# Designing an antibody against ribosomal protein bS16

The target is bacterial small ribosomal subunit protein bS16: MTVIRLTRMGRKKRPFYRIAVTDSRKRRDGGWIELIGYYNPMTKELQVDNERVDYWVGVGAQLSDRVKKITGR

The starting binder is an antibody Fv: VH: QVQLLQSGAELVRPGASVTLSCKASGYTYTNYVSHWVKQTPVRGLDWIGAFLPEIDFIASNQKVKGRAILTADKSSSTAYMELRSLTSEDSAVYYCTRHPPGSVEYVWGTGTTVTVSS VL: DVLMTQTPLSLPVSLGGQASISCRSSQSLVDSNGNNYLEWYLQKPGQSPKLLIYKASNRASGVPDRFSGSGSGTDFTLKISRVETEDLGVYYCFQTFTDEATFGGGTKLEIK

The two are predicted to dock like this:
């Protein structure tokens, strides 16, 4: 099952999250199919490629609860 | 028109704890990040911490790490900061501020004066 | 910790004159997209702080165009042309680039 979810960026002091398309059958750090955006929780600044979100949702990908909340989907 | 209403002035003894509240009025926020800011005449504005409940994100400065507990009640649009083990250095005005969705402008609360008297 | 150094600490100015306030950070505040996570605030006497400038150079809603922000990376400047009595107060720079956000020490703008 393909899931669009938040993953923390590698730098400890940067609070940024990546918005990534992943395969839920594999749980490994940095194992993502496509990086489609960023989220900064300090400012609630969201950068997301909506065309890529629409594509993946259209082919059956699920949004994680966190991604639903920050994107309003 | 959004307002952040903060709890009233607190007079507390050293070693005690205080809980400050910050409630939004005017409309209901969703997906808020709440920041807390301390102000004294000597140091000016000093950022304390931030809490974003929808993803359980917490950040705080090193000076209050472990003493500041940030929480929220989403149903009442109220943010809370508990500050433990108070000293005279914690006497200040404390502001809350929130970044409304889709806006670049932070809304600032009215401030709560905390006085820690020995 | 990101240290934010503001200069000057006090800035006397004539009405109608210009003011320039400097803010320097101990590390870069620019991300890979060119965004600078630097804001300027004004706190007038007896009031809560109000946002003037976000992302180093963008004026917040309702801020007069005589306020301008500039700079990138570690060096930032707020300029105020044609200073008015409503501009008096304490100015702060603020960074949110890291998860320990920090204010500068403040600059008090006052009339000569």
């Amino acid at each position: 099952m393909t899931v669009i979810r938040l993953t923390r960026m590698g730098r400890k002091k940067r609070p940024f999250y990546r918005i990534a398309v992943t395969d839920s059958r594999k749980r490994r750090d940095g194992g993502w199919i496509e990086l489609i955006g960023y989220y900064n929780p300090m400012t609630k600044e969201l950068q997301v490629d909506n065309e890529r979100v629409d594509y993946w949702v259209g082919v059956g990908a699920q949004l994680s609860d966190r991604v639903k909340k920050i994107t309003g989907r | 028109q959004v307002q952040l209403l903060q709890s009233g002035a607190e007079l507390v003894r050293p070693g005690a704890s205080v809980t400050l509240s910050c409630k939004a009025s005017g409309y209901t926020y969703t997906n808020y990040v709440s920041h807390w800011v301390k102000q004294t005449p000597v140091r000016g504005l000093d950022w304390i911490g931030a809490f974003l409940p929808e993803i359980d994100f917490i950040a705080s400065n090193q000076k209050v790490k472990g003493r500041a507990i940030l929480t929220a009640d989403k149903s009442s649009s109220t943010a809370y900061m508990e500050l433990r083990s108070l000293t005279s250095e914690d006497s200040a005005v404390y502001y809350c501020t929130r970044h409304p969705p889709g806006s670049v402008e932070y809304v600032w609360g009215t401030g709560t004066t905390v006085t820690v008297s020995s | 910790d990101v240290l934010m150094t503001q200069t000057p600490l006090s800035l006397p100015v004539s009405l109608g004159g210009q003011a320039s306030i400097s803010c320097r950070s101990s590390q870069s505040l620019v991300d890979s997209n060119g965004n600078n996570y630097l804001e300027w605030y004004l706190q007038k006497p007896g009031q809560s702080p109000k946002l003037l400038i976000y992302k180093a150079s963008n004026r917040a809603s309702g801020v007069p165009d005589r306020f301008s922000g500039s700079g990138s990376g570690t060096d930032f400047t707020l300029k105020i042309s044609r200073v008015e009595t409503e501009d008096l107060g304490v100015y702060y720079c603020f960074q949110t680039f890291t998860d320990e956000a920090t204010f500068g020490g403040g600059t008090k703008l006052e009339i000569k």

The site spans target Leu6, Arg8, Lys12–Tyr17 and Tyr38–Leu46 in strands and loops, plus helical Arg66, Lys69 and Ile70. Numbering is sequential along each chain, not by an antibody scheme.

All structures and binding outcomes here are computed predictions, not experimental findings. The starting design, which has no reliable pose, is the initial running best.

## Heavy-chain p.Phe57Val + p.Pro101Val + light-chain p.Asn35Ser

Problem: With the original contacts unknown, does it help to shrink side chains in CDR-H2 and CDR-L1 and remove a rigid CDR-H3 proline?

Solution: The design is a poorer predicted binder. Without a reliable pose, the cause is unclear.

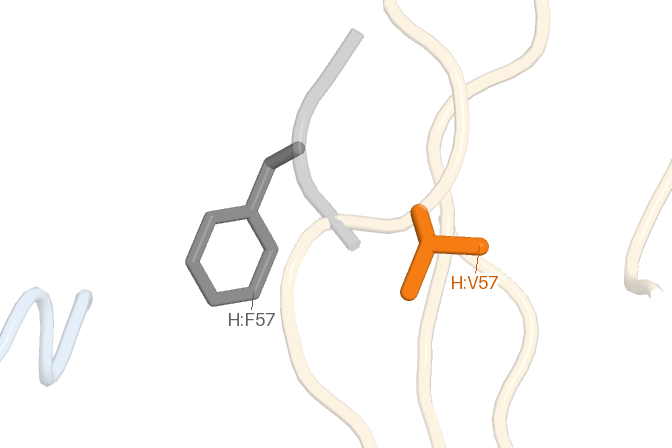
Heavy-chain p.Phe57Val, with no target residue nearby; close-ups show old side chains gray, new ones orange and target residues blue. The close-ups each come from a single predicted structure, whose polar contacts are dashed; the text counts only contacts that most of the models share.

## Heavy-chain p.Ile55Tyr + p.Pro101Gln

Problem: What about an aromatic ring in CDR-H2 and a flexible amide in CDR-H3?

Solution: The modelled interface deteriorates, and the antibody's placement remains uncertain.

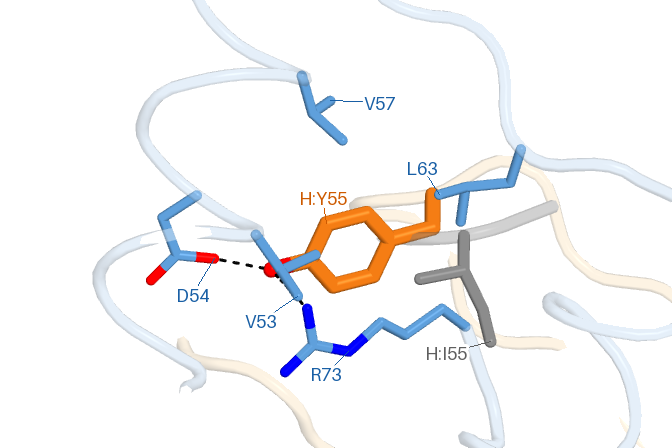
Heavy-chain p.Ile55Tyr with target Val53, Asp54 and Leu63.

## Heavy-chain p.Phe57Tyr + light-chain p.Thr98Asp

Problem: Does adding a hydroxyl to CDR-H2 and a negative charge to CDR-L3 help?

Solution: This pair gives a poorer predicted binder, with no dependable contacts to explain why.

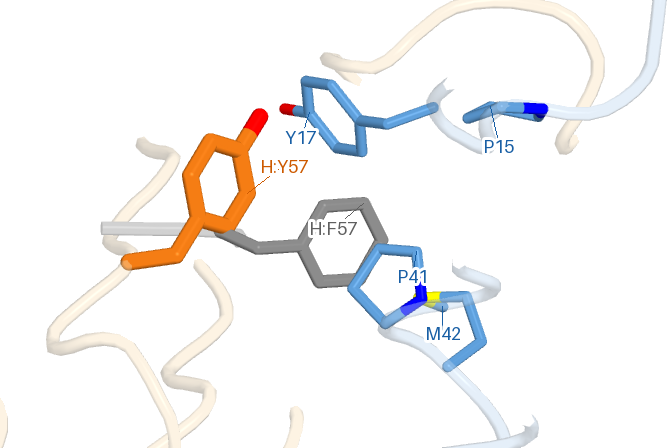
Heavy-chain p.Phe57Tyr with target Tyr17, Pro41 and Met42.

## Heavy-chain p.Leu52Ser + light-chain p.Ala101Ser

Problem: What if small, polar serines replace nonpolar residues in CDR-H2 and CDR-L3?

Solution: The modelled interface deteriorates, and the pose stays unresolved.

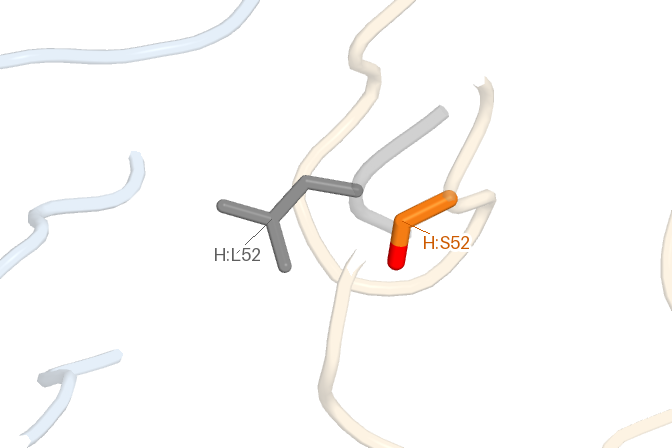
Heavy-chain p.Leu52Ser, with no target residue nearby.

## Heavy-chain p.Ile55Leu + p.Tyr106Phe

Problem: What follows from moving a methyl branch in CDR-H2 and removing a CDR-H3 hydroxyl?

Solution: Though conservative, these mutations yield a poorer predicted binder, again without a credible pose.

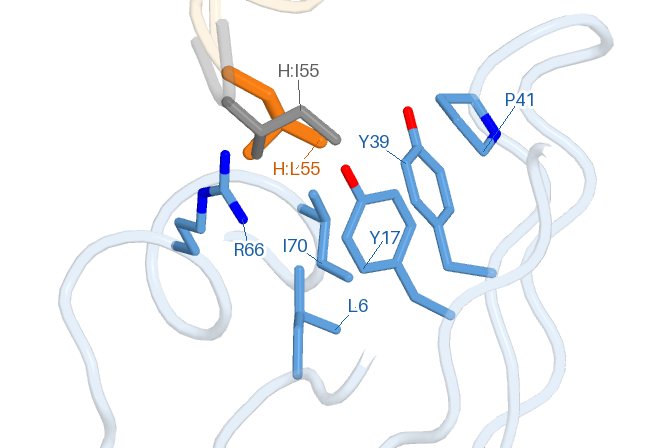
Heavy-chain p.Ile55Leu with target Leu6, Tyr39 and Ile70.

## Heavy-chain p.Phe57Gly

Problem: What does removing this CDR-H2 side chain do by itself?

Solution: The modelled interface deteriorates. Lost aromatic surface or a looser backbone could be responsible, but no reliable structure distinguishes them.

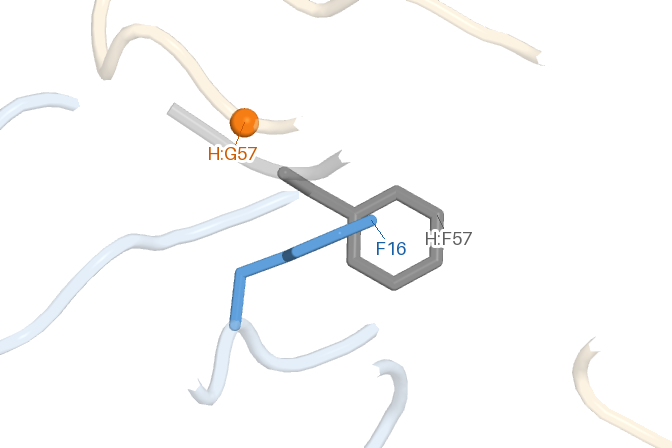
Heavy-chain p.Phe57Gly with target Phe16.

## Heavy-chain p.His35Ile + p.His99Leu

Problem: Can aliphatic side chains replace the histidines in CDR-H1 and CDR-H3?

Solution: The result is a poorer predicted binder. Both side chains lose hydrogen-bonding capacity, though any partners are unknown.

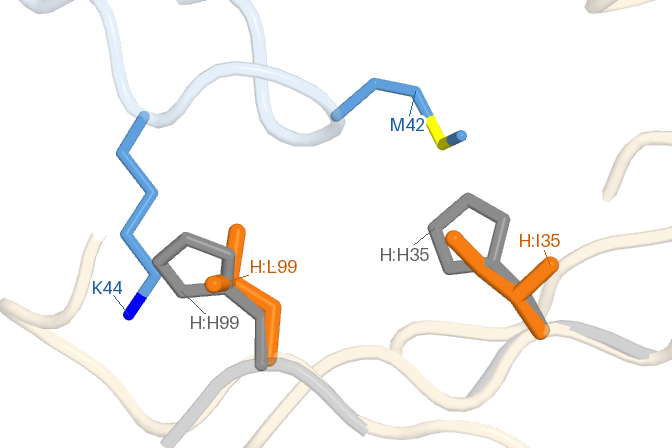
Heavy-chain p.His35Ile + p.His99Leu with target Met42 and Lys44.

## Light-chain p.Lys55Thr

Problem: Does CDR-L2 benefit from trading a long, positive side chain for a short, neutral one?

Solution: The modelled interface deteriorates, with no settled pose to interpret. The starting design remains the running best.

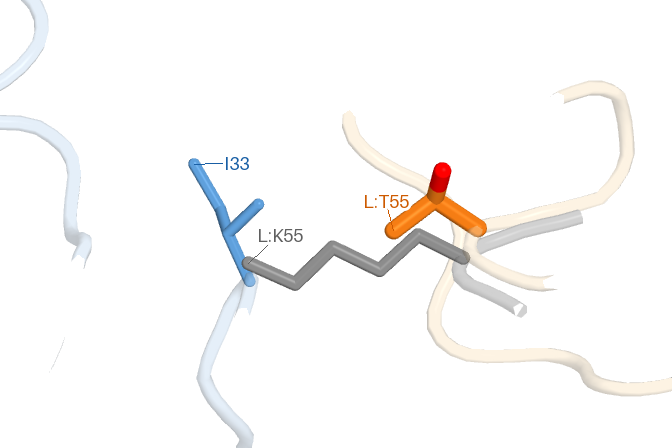
Light-chain p.Lys55Thr with target Ile33.

## Heavy-chain p.Ser103Thr + p.Val104Tyr

Problem: What happens when two CDR-H3 neighbours, their contacts unknown, both grow?

Solution: The design is a better predicted binder and becomes the running best. A pose emerges, yet neither new residue steadily touches the target, so the effect may come through loop shape.

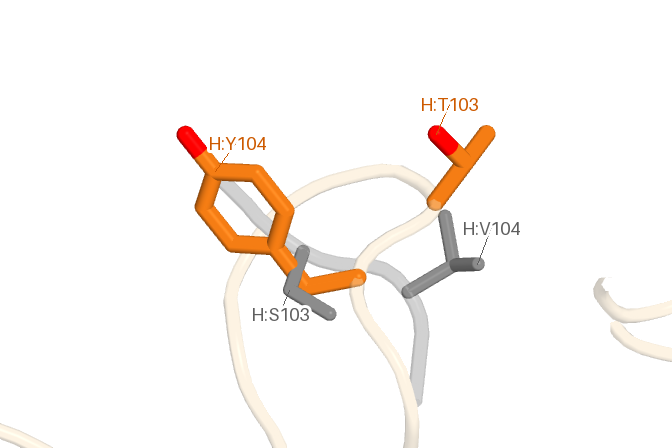
Heavy-chain p.Ser103Thr + p.Val104Tyr, with no target residue nearby.

## Heavy-chain p.Leu52Tyr

Problem: Leu52 in CDR-H2 rests against target Tyr39, Pro41 and Lys44. Does tyrosine suit that spot?

Solution: The modelled interface deteriorates sharply, and the pose becomes unreliable. The ring may be too bulky for the space leucine fills.

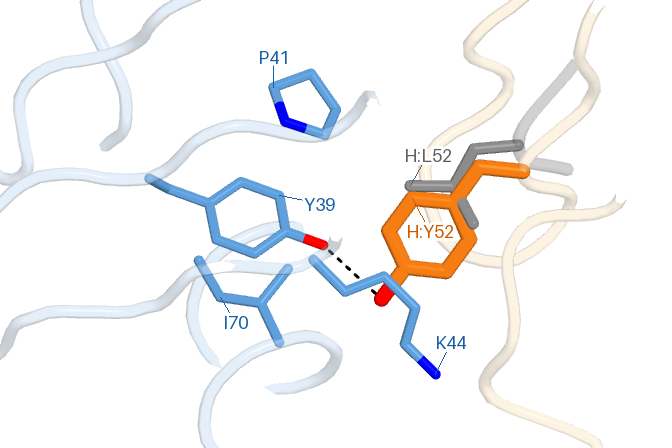
Heavy-chain p.Leu52Tyr with target Tyr39, Pro41 and Lys44.

## Heavy-chain p.Tyr29Glu + p.Tyr106Trp + light-chain p.Tyr37Phe

Problem: Heavy-chain Tyr29 (CDR-H1) and Tyr106 (CDR-H3) lack steady contacts, while light-chain Tyr37 (CDR-L1) meets target Phe16. What does replacing all three do?

Solution: The modelled interface improves, and all three mutations carry forward. Glu29 has no stable partner, Trp106 grazes target Met42 and Thr43, and Phe37 still meets target Phe16. These small differences do not explain the gain.

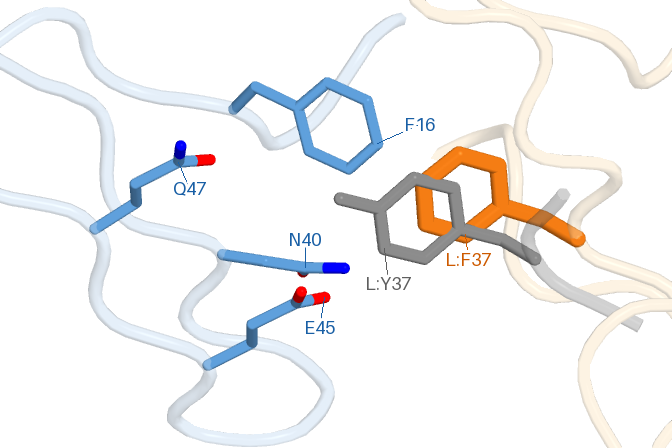
Light-chain p.Tyr37Phe with target Phe16, Asn40 and Glu45.

## Light-chain p.Asp99Ser

Problem: Asp99 in CDR-L3 lies against target Lys13, their backbones hydrogen-bonded. How does a smaller, uncharged serine fare?

Solution: This is a far better predicted binder and the new running best. Ser99 keeps those contacts, adds a hydrogen bond to the backbone of target Lys13 and touches target Pro15. Its short hydroxyl probably fits this loop better than a carboxylate, despite the nearby positive charges.

The pose also shifts. Heavy-chain Ile55 gains target Leu6 and Ile70, heavy-chain Asn31 leaves target Lys44 for Lys69, and heavy-chain Val33 loses target Met42 and Thr43. The new hydrophobic packing may contribute.

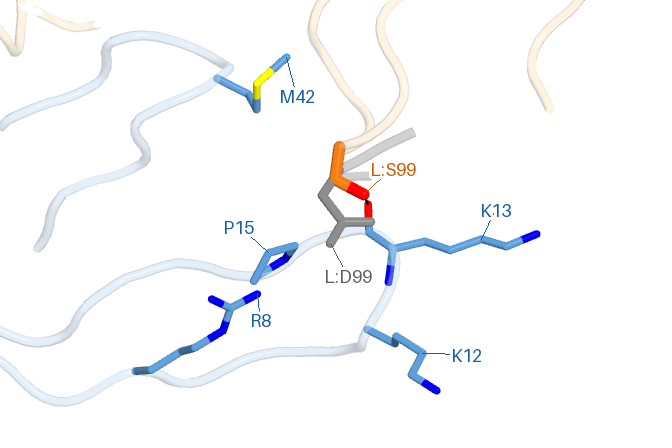
Light-chain p.Asp99Ser with target Lys12, Lys13 and Pro15.

## Heavy-chain p.Asn31Arg + light-chain p.Glu39Asp

Problem: Heavy-chain Asn31 (CDR-H1) touches target Lys69 and hydrogen-bonds to its backbone, while light-chain Glu39 (CDR-L1) forms a salt bridge with target Lys44. What if the first lengthens and the second shortens?

Solution: The modelled interface deteriorates greatly, leaving no trustworthy pose. Arginine may repel target Lys69, or aspartate may fall short of target Lys44.

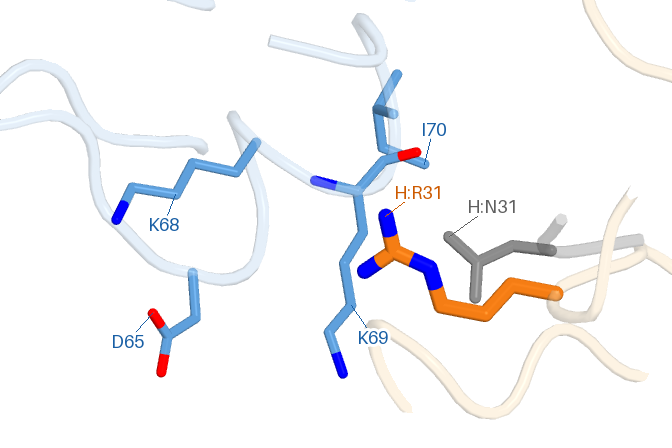
Heavy-chain p.Asn31Arg with target Asp65, Lys68 and Lys69.

## Heavy-chain p.Asn31Ala + p.Tyr104Trp + light-chain p.Phe37Leu

Problem: Heavy-chain Asn31 and Tyr104 hydrogen-bond to the target backbone at Lys69 and Thr43, respectively. Light-chain Phe37 now lies against target Thr43 and Glu45. Do more nonpolar or aliphatic replacements help?

Solution: The design is a far poorer predicted binder. In a shifted pose, the Ala31 backbone bonds to target Lys44, Trp104 touches target Thr43 without the hydrogen bond, and Leu37 only brushes target Asn40. Despite some new contacts, heavy-chain Ile55 loses target Leu6 and Ile70, and heavy-chain Asp56 loses its salt bridge to target Arg66. The original hydrogen bonds may help set the orientation, but no mutation is isolated.

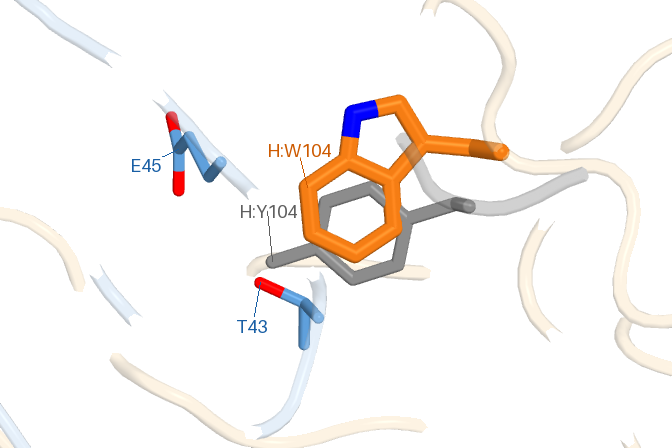
Heavy-chain p.Tyr104Trp with target Thr43 and Glu45.

## Heavy-chain p.Leu52Val + p.Phe57Leu + light-chain p.Phe37Glu

Problem: Heavy-chain Leu52 contacts target Tyr39, heavy-chain Phe57 covers target Pro41 and Met42, and light-chain Phe37 meets target Thr43 and Glu45. How do two smaller hydrophobes and an acid compare?

Solution: They make a much poorer predicted binder with no dependable pose. Reduced CDR-H2 packing and repulsion from target Glu45 are both plausible causes.

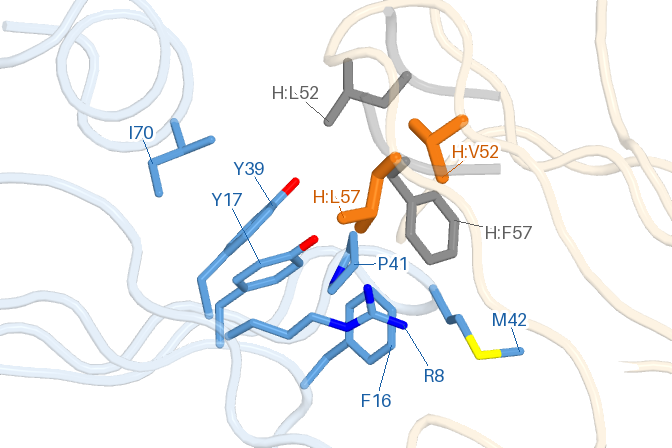
Heavy-chain p.Leu52Val + p.Phe57Leu with target Tyr39, Pro41 and Met42.

## Heavy-chain p.Thr103Ser

Problem: Thr103 in CDR-H3 only skims target Lys44. What does restoring serine do?

Solution: The modelled interface is essentially unchanged, and the running best keeps threonine. Serine makes the same faint contact. The methyl seems dispensable, suggesting that heavy-chain Tyr104 matters more in their earlier joint gain.

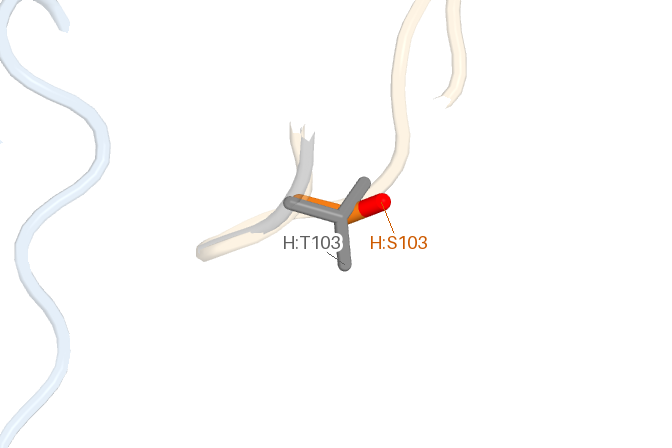
Heavy-chain p.Thr103Ser, with no target residue close enough to draw.

## Heavy-chain p.Leu52Ile + p.Phe57His + light-chain p.Glu39Tyr

Problem: Heavy-chain Leu52 and Phe57 cover target Tyr39, Pro41 and Met42, while light-chain Glu39 pairs with target Lys44. What do altered branching and two polar rings bring?

Solution: The modelled interface deteriorates severely, and placement becomes uncertain. Tyrosine cannot form the salt bridge, and the CDR-H2 mutations may disturb nonpolar packing.

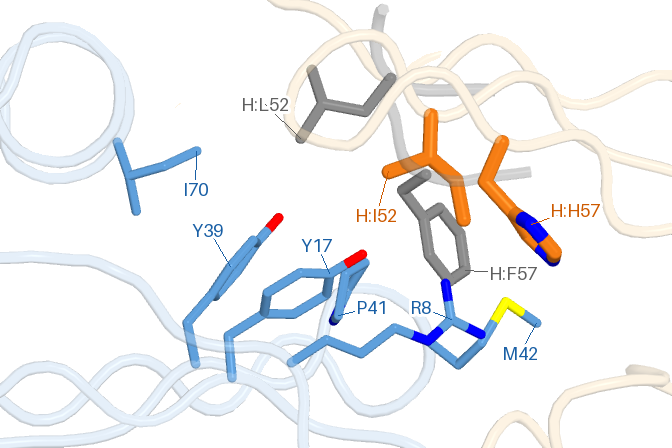
Heavy-chain p.Leu52Ile + p.Phe57His with target Tyr39, Pro41 and Met42.

## Heavy-chain p.Ile55Met + p.Pro101Gly

Problem: Heavy-chain Ile55 nestles among target Leu6, Tyr17, Tyr39, Arg66 and Ile70, and heavy-chain Pro101 meets target Tyr39 and Ile70. Does added flexibility help?

Solution: A far poorer predicted binder results. Met55 loses target Ile70 but keeps its other partners, and Gly101 merely grazes target Thr43. The pose shifts, gaining contacts at target Met42 and Lys44 while losing packing against Lys69 and the salt bridge to Arg66. The stiffer originals probably brace the antibody against the helix.

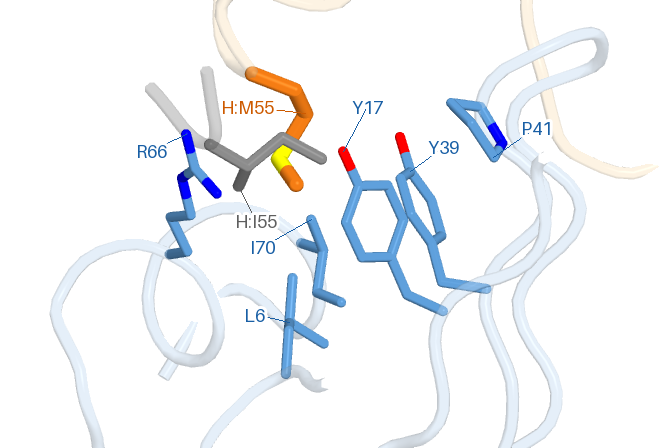
Heavy-chain p.Ile55Met with target Leu6, Tyr17, Tyr39 and Ile70.

## What this target wants from a binder

The overall best, a far better predicted binder than the start, carries heavy-chain p.Tyr29Glu + p.Ser103Thr + p.Val104Tyr + p.Tyr106Trp and light-chain p.Tyr37Phe + p.Asp99Ser. Its interface is modelled with moderate confidence.

Its sequence is: VH: QVQLLQSGAELVRPGASVTLSCKASGYTETNYVSHWVKQTPVRGLDWIGAFLPEIDFIASNQKVKGRAILTADKSSSTAYMELRSLTSEDSAVYYCTRHPPGTYEWVWGTGTTVTVSS VL: DVLMTQTPLSLPVSLGGQASISCRSSQSLVDSNGNNFLEWYLQKPGQSPKLLIYKASNRASGVPDRFSGSGSGTDFTLKISRVETEDLGVYYCFQTFTSEATFGGGTKLEIK

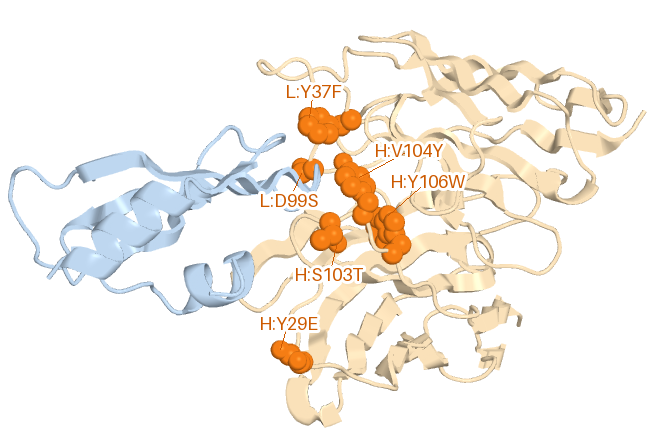
The final complex, with the target pale blue, the binder pale orange and mutated side chains as orange spheres.

The predictions favor closely fitted nonpolar residues at heavy-chain Leu52, Ile55, Phe57 and Pro101, covering the patch around target Tyr39, Pro41, Met42 and Ile70. They also favor aromatics at heavy-chain 104 and 106 and light-chain 37, against target Thr43–Glu45.

Among polar contacts, the clearest single-mutation evidence supports a small hydroxyl at light-chain 99, bonded to the target backbone at Lys13. Heavy-chain Asn31 and Tyr104 also bond to target backbone. Salt bridges join heavy-chain Asp56 to target Arg66, and light-chain Glu39 and Lys55 to target Lys44 and Glu45, respectively.

The predictions disfavor tyrosine at heavy-chain 52 and, in the starting design, glycine at heavy-chain 57 or threonine at light-chain 55. Loosening the nonpolar cluster or replacing heavy-chain Asn31 or light-chain Glu39 also looks costly, although that evidence comes from combined mutations.